# Side-chain changes in a nanobody designed against a cupin domain

The target is a cupin domain-containing protein from Pseudomonadota, and the sequence used may be a single domain of it. The site comprises strand residues Glu24, Ile26 to Leu28 and Gly31 to Ile34, together with loop residues Glu12 to Glu14, His29, Ala30, Ala35 and His37. All structures and binding outcomes here are computer predictions, not measurements.

Target sequence: MSTQAGTILNGEGEVFANSHGSVERIVLHAGGSIARHNHPGQDVIVTVLSGGLDVVLDDGEKHPLYAGDTLAFNGRHYFAADATADTVAIHTTIRE

Starting nanobody, 112 residues: EVQLVESGGGLVQAGGSLRLSCVASGITIDGRKMAWYRQPPGNERDWVATIRDYIIDYADSVKGRFTVSRDNAKNTLYLQMNSLEPEDTATYYCWDSKGDIWGQGTLVTVSS

The two are predicted to dock like this:
Amino acid sequence: MSTQAGTILNGEGEVFANSHGSVERIVLHAGGSIARHNHPGQDVIVTVLSGGLDVVLDDGEKHPLYAGDTLAFNGRHYFAADATADTVAIHTTIRE
Amino acid sequence: EVQLVESGGGLVQAGGSLRLSCVASGITIDGRKMAWYRQPPGNERDWVATIRDYIIDYADSVKGRFTVSRDNAKNTLYLQMNSLEPEDTATYYCWDSKGDIWGQGTLVTVSS
């Protein structure tokens, strides 16, 4: 049994963060949401692992995401989403 | 020391609305994982909704009718309850996950 370099994380919350960005695992029941916000100075990547998200950028630009989809956008834009099913997603920010 | 104080409960007819408040002191609620729970008379405490940062989740029984929000300037967590049903009758509690702190609760009674 040797020292492990990797760690398996399977709960909601922070997966990884450093001075260059962060990765968060989001777990929502159907009808849960991600409230409107932005990340100035960062790029944002959202990947749906299971379930689905109805994403709205800047209060109008709609992006329905299904399992396997990835949405990438500049963090100056506002993001909101509603879970269309029980959903697991990865939310990544990368500092510019 | 951390305290959570709920208010806004009362008697309301079915189909009505109430907004509950939870004022926090001793902590800053911004970004913090907080939740609403309720305890119907003679029953166990049930989860209602959770907020952490901008991530919001609801129990199936309240989805579409209840909305959780917060006002960081007032250090206050809200629960907007619409289309209330008699089954929503309960004492509602605010909970701070990190400190495992509960408020004293506020009673909501929904009449038919």

Numbering is sequential along each chain and follows no antibody scheme. The starting nanobody engages the target mainly through CDR2, including Arg52 and the stretch from Tyr54 to Asp57. Outside it, Lys33 in CDR1 forms a salt bridge with target Glu12, while framework residues Trp47 and Lys63 contact target His29 and Ala30, respectively. Each candidate is built on the current lead, initially this design, and compared with it.

## 1. Ile55 to alanine

The first candidate has alanine in place of Ile55, a CDR2 residue that rests against target Ile26 and Leu28. The change is predicted to boost binding, and this candidate becomes the current lead.

Ala55 only grazes target Ile26, Leu28, Ser33 and Ile34. The binder also loses the Trp47 contact with His29, the Arg52 salt bridge to Glu24 and the Lys63 packing against Ala30. The contacts do not explain the gain, although a smaller side chain may let CDR2 sit more comfortably against the target.

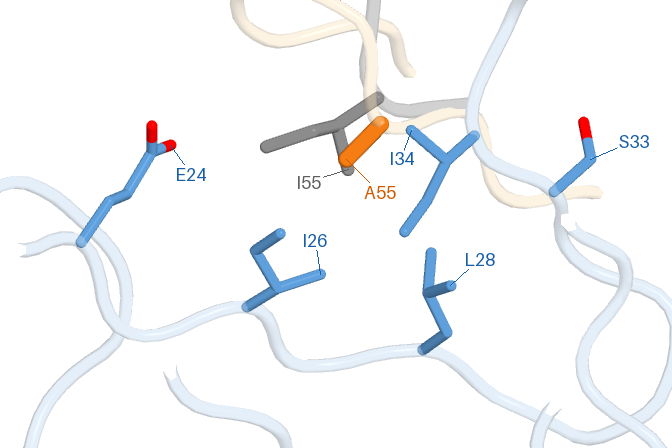
Alanine in place of Ile55 near target Ile26, Leu28, Ser33 and Ile34, with the old side chain gray, the new one orange and target residues blue. Throughout, dashed lines are the polar contacts of just the one model drawn; only those that persist from model to model count as bonds in the text.

## 2. Arg52 to proline

Proline in place of Arg52 removes a CDR2 side chain that lies against target Glu12 and forms a salt bridge with it. Predicted binding is much weaker, and the lead keeps arginine.

No reliable pose emerges. Besides removing the charge, proline restricts the backbone and lacks an amide hydrogen, so it may distort CDR2.

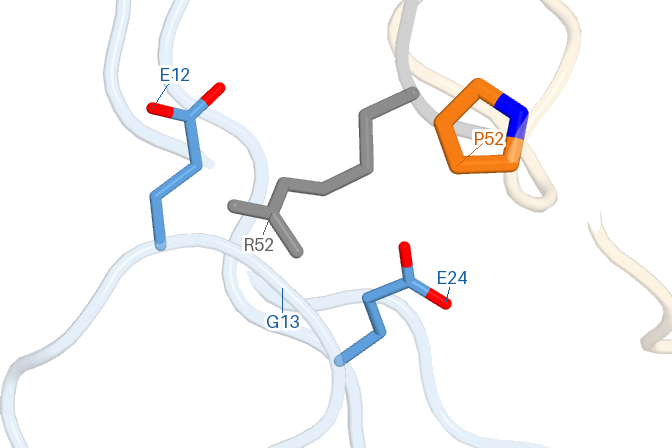
Proline in place of Arg52, with target Glu12, Gly13 and Glu24.

## 3. Tyr54 to serine, Ile56 to tyrosine

This candidate has serine in place of Tyr54 and tyrosine in place of Ile56, both in CDR2. Tyr54 packs against target Ala35 and His37, and the two residues form backbone-to-backbone hydrogen bonds with Ala35 and Ser33, respectively. The candidate is expected to be a far weaker binder and is set aside.

Its placement on the target is uncertain. Lost ring packing at 54 and added bulk at 56 are both plausible causes.

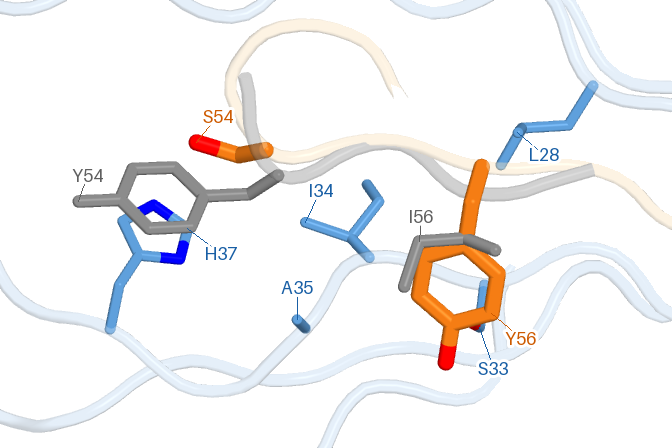
Serine in place of Tyr54 and tyrosine in place of Ile56, laid onto the earlier pose near target Ser33, Ala35 and His37.

## 4. Tyr54 to proline, Ile56 to valine

The same binder residues, paired with the backbone of target Ala35 and Ser33, now give way to proline in place of Tyr54 and valine in place of Ile56. Together the changes are predicted to diminish binding sharply, and neither is kept.

The complex cannot be modelled with confidence. Valine is a conservative substitution, so proline, which can disrupt strand-like pairing, is the likelier cause, though its effect is not isolated.

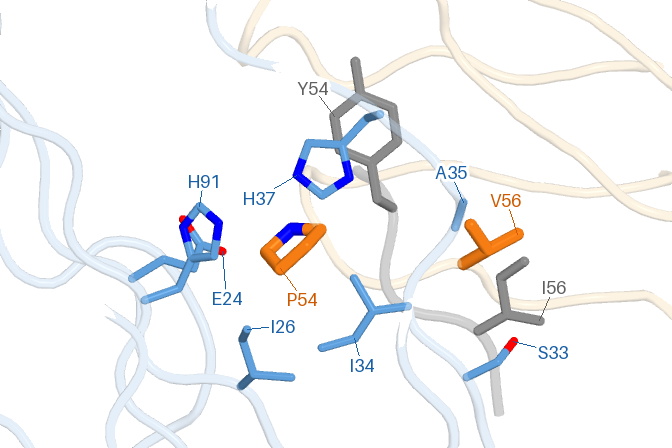
Proline in place of Tyr54 and valine in place of Ile56, with target Ser33, Ile34, Ala35 and His37.

## 5. Arg52 to tyrosine, Asp53 to serine

Here the binder has tyrosine in place of Arg52, the salt-bridge partner of target Glu12, and serine in place of Asp53, a CDR2 residue near the similarly charged target Glu24. Predicted binding is essentially unchanged, so the current lead stands.

Tyr52 lies against target Glu12 and Gly13, and Ser53 just brushes Glu24. New packing and reduced repulsion may offset the lost salt bridge, or none of these may matter much.

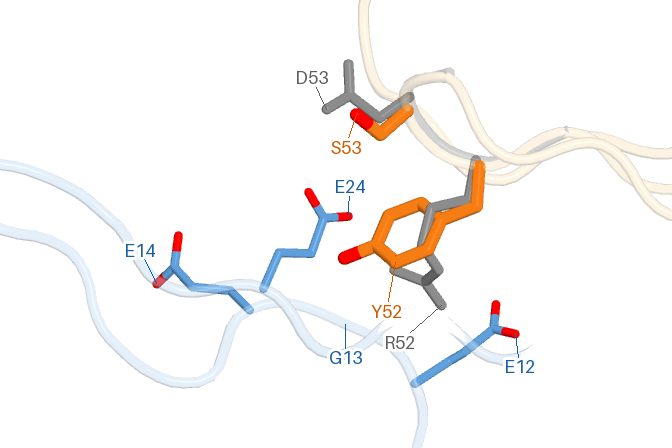
Tyrosine in place of Arg52 and serine in place of Asp53, with target Glu12, Gly13, Glu14 and Glu24.

## 6. Tyr54 to tryptophan

Tryptophan in place of Tyr54 enlarges the ring that meets target Ala35 and His37. A much weaker binder is expected, and tyrosine stays.

The candidate has no dependable pose. Aromatic character alone is evidently insufficient; the larger indole may not fit where the tyrosine ring sits.

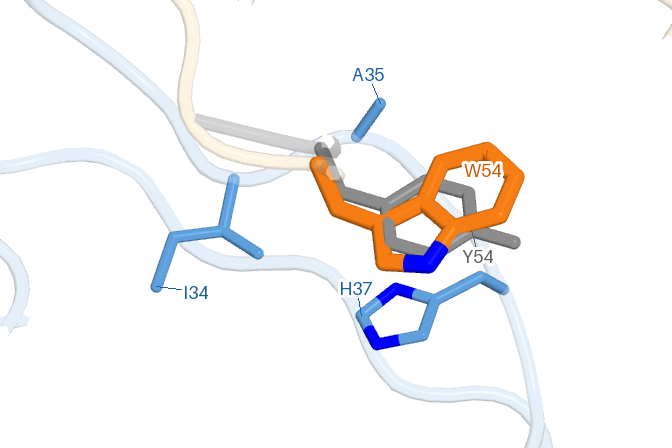
Tryptophan in place of Tyr54, with target Ile34, Ala35 and His37.

## 7. Ile56 to tyrosine

Tyrosine in place of Ile56 is now the only change, at the residue whose backbone bonds to target Ser33. Predicted binding is weaker, and the change is dropped.

The pose is again uncertain, perhaps because a large ring disturbs the backbone pairing. The loss is smaller than in candidate 3, which suggests that serine at 54 adds its own penalty there.

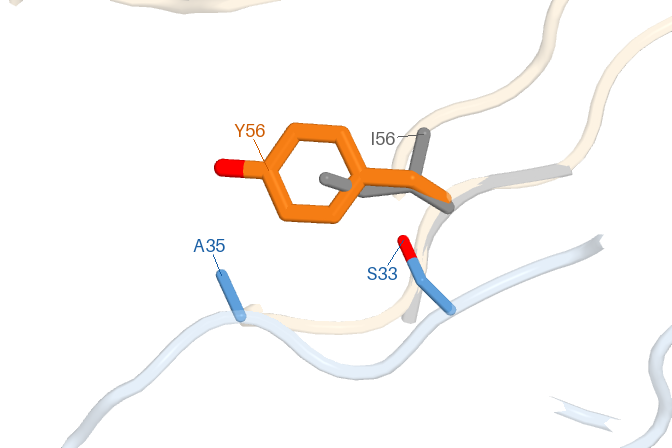
Tyrosine in place of Ile56, with target Ser33 and Ala35.

## 8. Gly99 to alanine

This candidate has alanine in place of Gly99, a CDR3 residue with no consistent target contact. The change is predicted to leave binding about the same and is not adopted.

Ala99 makes no persistent contact either, so the added methyl group probably has little to act on.

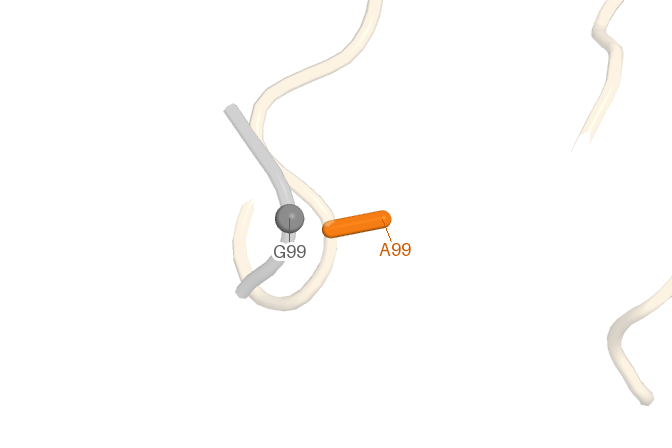
Alanine in place of Gly99, with no target residue close enough to be drawn.

## 9. Tyr54 to arginine, Ile56 to threonine

Arginine in place of Tyr54 and threonine in place of Ile56 add polarity where the binder meets target Ala35, His37 and Ser33. The pair is predicted to diminish binding greatly, leaving the current lead as it is.

No trustworthy pose is found. A flexible, charged side chain may substitute poorly for the tyrosine ring, but threonine could also contribute.

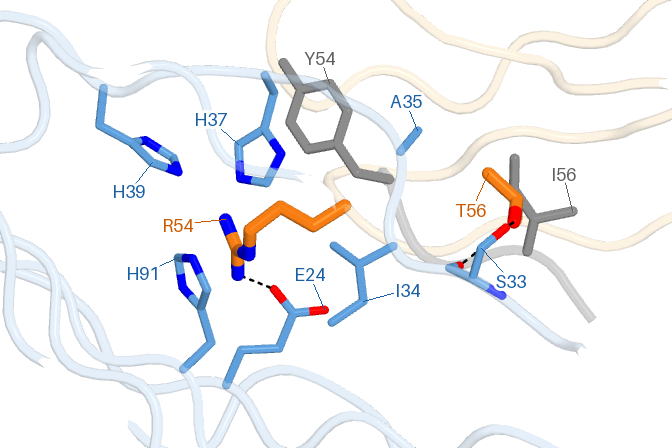
Arginine in place of Tyr54 and threonine in place of Ile56, with target Ser33, Ile34, Ala35 and His37.

## 10. Arg52 and Ile56 to leucine

This candidate has leucine in place of both Arg52, which pairs with the charge of target Glu12, and Ile56, which bonds to the backbone of target Ser33. It is expected to be a much stronger binder, and both changes pass into the current lead.

Leu52 trades the salt bridge for packing against target Glu12 and Gly13. Leu56 keeps the Ser33 bond and also reaches Ala35, possibly because leucine branches farther from the backbone than isoleucine. Better nonpolar packing is a likely explanation, but neither change can take the credit alone.

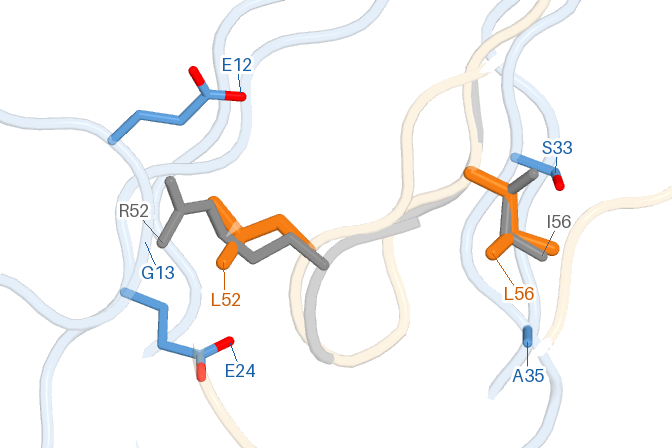
Leucine in place of Arg52 and Ile56, with target Glu12, Gly13, Ser33 and Ala35.

## 11. Ala55 to lysine

Lysine in place of Ala55 puts a long, charged side chain where the binder lightly touches target Ile26, Leu28 and Ser33. Predicted binding is far weaker, so alanine remains.

The binder cannot be placed reliably. Lysine probably crowds this largely nonpolar patch and may bury a charge, consistent with the predicted preference for alanine over isoleucine.

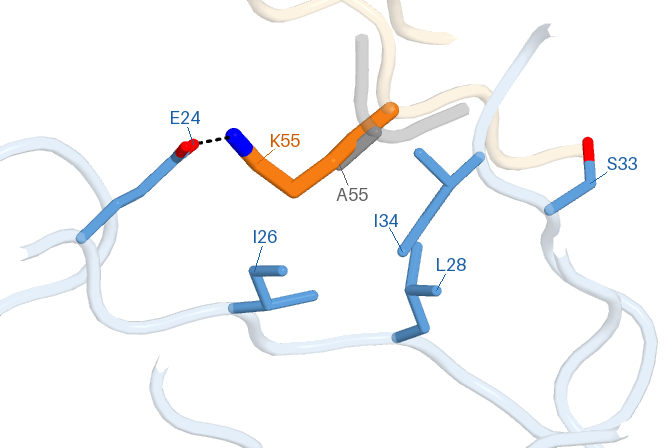
Lysine in place of Ala55, with target Ile26, Leu28, Ser33 and Ile34.

## 12. Asp57 to leucine

The change here is leucine in place of Asp57. This CDR2 aspartate sits against target Leu28 and His29 and hydrogen-bonds to both the backbone and side chain of His29. The change is predicted to diminish binding severely and is discarded.

The resulting pose is unreliable. Leucine's side chain cannot form hydrogen bonds, so it probably leaves polar target groups without a partner.

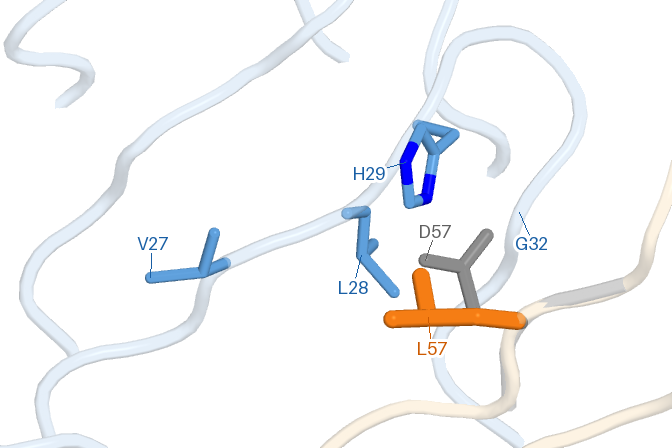
Leucine in place of Asp57, laid onto the earlier pose near target Val27, Leu28 and His29.

## 13. Tyr54 to asparagine, Asp57 to leucine

Asparagine in place of Tyr54, the binder's contact with target Ala35 and His37, accompanies leucine in place of Asp57, its contact with Leu28 and His29. The expected result is a far weaker binder, and the lead is unchanged.

No well-defined complex is obtained. Leu57 alone already carries a large predicted penalty, so little can be concluded about Asn54.

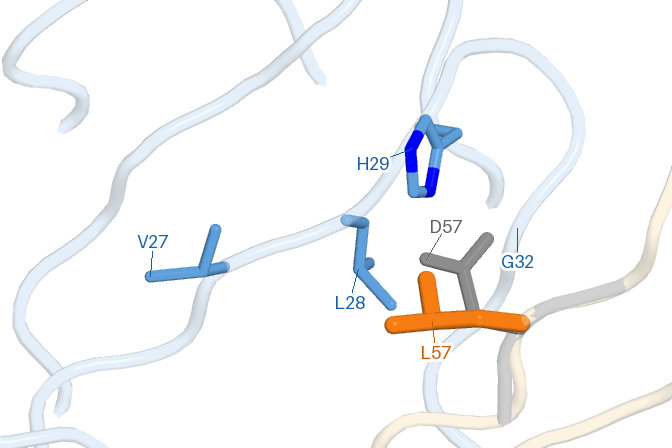
Leucine in place of Asp57, laid onto the earlier pose beside target Val27, Leu28, His29 and Gly32.

## 14. Leu56 to phenylalanine

This candidate has phenylalanine in place of Leu56, which bonds to the backbone of target Ser33 and rests on Ala35. Predicted binding is weaker, and leucine is retained.

Phe56 preserves both interactions, but the binder's Tyr54 no longer packs against Ala35. The ring may crowd its neighbor, which would also fit the result for tyrosine at 56.

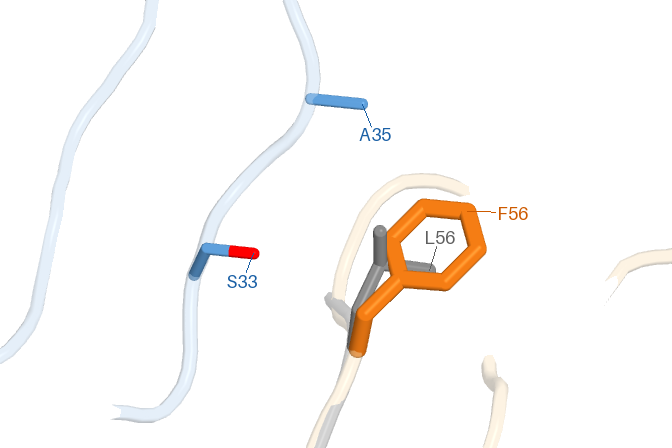
Phenylalanine in place of Leu56, with target Ser33 and Ala35.

## 15. Tyr54 to glycine

Glycine in place of Tyr54 removes the side chain lying against target Ala35 and His37. A large drop in binding is predicted, and the change is not carried forward.

The pose becomes uncertain. Glycine could in principle keep the backbone bond to Ala35, so lost packing and added flexibility are the likely causes.

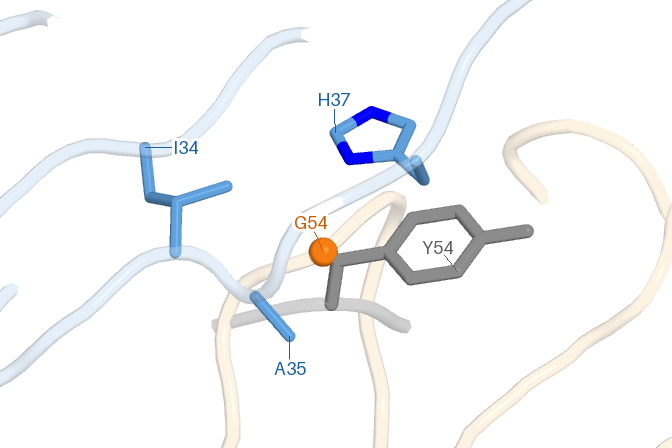
Glycine in place of Tyr54, with target Ile34, Ala35 and His37.

## 16. Asp53 to isoleucine

Isoleucine in place of Asp53 removes a negative charge that sits against target Glu24. Predicted binding is comparable to that of the current lead, which keeps aspartate.

Ile53 contacts target Gly13 and Glu24. Together with candidate 5, this suggests that the like-charge pairing costs little.

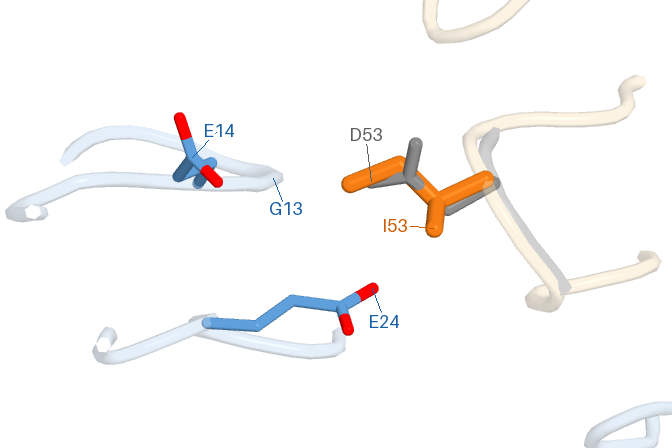
Isoleucine in place of Asp53, with target Gly13, Glu14 and Glu24.

## 17. Asp57 to asparagine

This candidate has asparagine in place of Asp57, which hydrogen-bonds to target His29 and packs against it and Leu28. It is expected to be a stronger binder and becomes the current lead.

Asn57 keeps the packing and the bond to the His29 backbone, loses the bond to that residue's side chain, and gains one to the backbone of target Val27. An amide can donate as well as accept hydrogen bonds, so it probably matches the exposed backbone better than a carboxylate does.

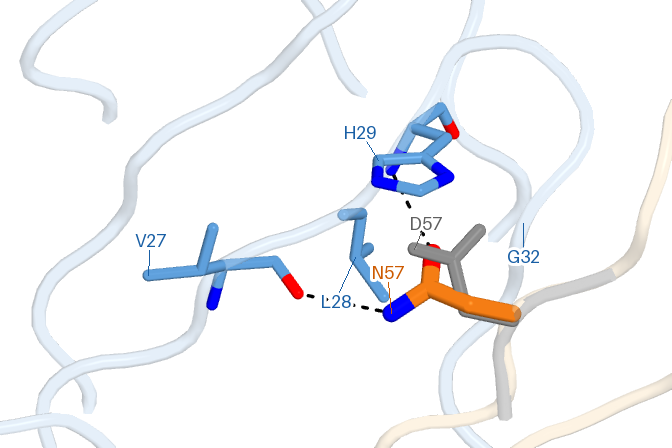
Asparagine in place of Asp57, with target Val27, Leu28, His29 and Gly32.

## 18. Tyr54 to serine, Asn57 to methionine

The binder now has serine in place of Tyr54, which meets target Ala35 and His37, and methionine in place of Asn57, which bonds to the backbone of target Val27 and His29. Predicted binding is much weaker, and both changes are dropped.

No convincing pose results. Either change could be responsible, since one removes the ring and the other the amide.

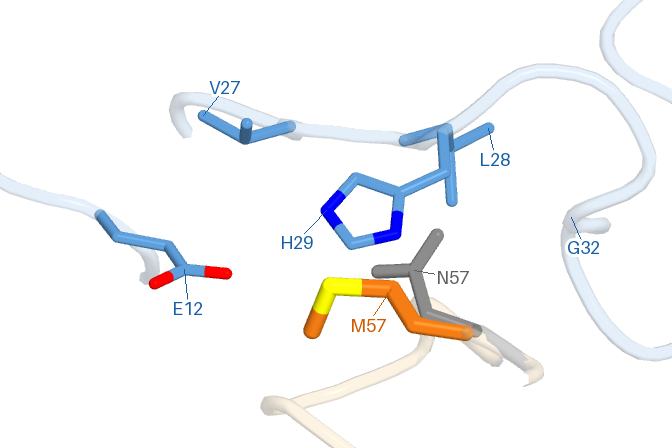
Methionine in place of Asn57, laid onto the earlier pose near target Val27, Leu28 and His29.

## 19. Leu56 to aspartate

Aspartate in place of Leu56 introduces a charge where the binder pairs with target Ser33 and covers Ala35. The change is predicted to diminish binding markedly, so leucine stays.

The model gives no secure placement. A short carboxylate side chain probably packs poorly against alanine and may also disfavor strand-like pairing.

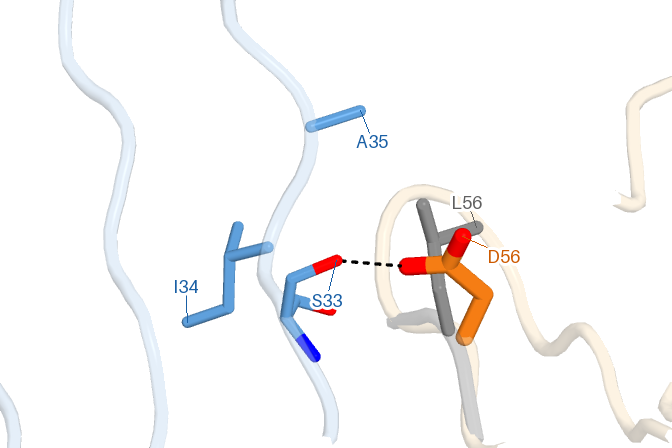
Aspartate in place of Leu56, with target Ser33, Ile34 and Ala35.

## What the predictions favor

The best design is candidate 17, which carries Leu52, Ala55, Leu56 and Asn57. Its predicted binding is far stronger than that of the starting nanobody, and its interface is modelled with moderate confidence.

Final sequence: EVQLVESGGGLVQAGGSLRLSCVASGITIDGRKMAWYRQPPGNERDWVATILDYALNYADSVKGRFTVSRDNAKNTLYLQMNSLEPEDTATYYCWDSKGDIWGQGTLVTVSS

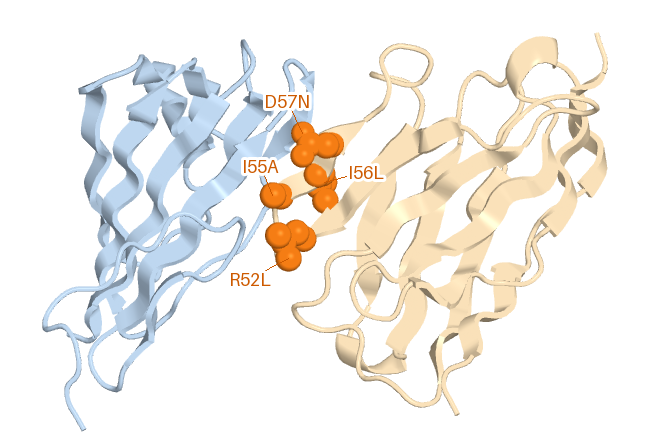
The whole final complex, with the target pale blue, the binder pale orange and side chains that differ from the start as orange spheres.

CDR2 carries the predicted interface, largely through hydrogen bonds to the target backbone: Tyr54 to Ala35, Leu56 to Ser33, and Asn57 to Val27 and His29. Binder Lys33, Trp47 and Lys63 add contacts with target Glu12, His29 and Ala30, respectively, but their importance is untested.

The predictions favor tyrosine at binder position 54, against target Ala35 and His37; tryptophan, glycine and every paired change involving this position fare much worse. They favor a small side chain at 55, facing target Ile26 and Leu28, and a short polar one at 57, preferably asparagine. Leucine is favored at 52 and 56, although the two are introduced only together, and a salt bridge from 52 appears dispensable. Positions 53 and 99 show little preference among the residues tried. The predictions argue against proline at 52, a long charged side chain at 55, an aromatic ring or aspartate at 56, and a nonpolar side chain at 57.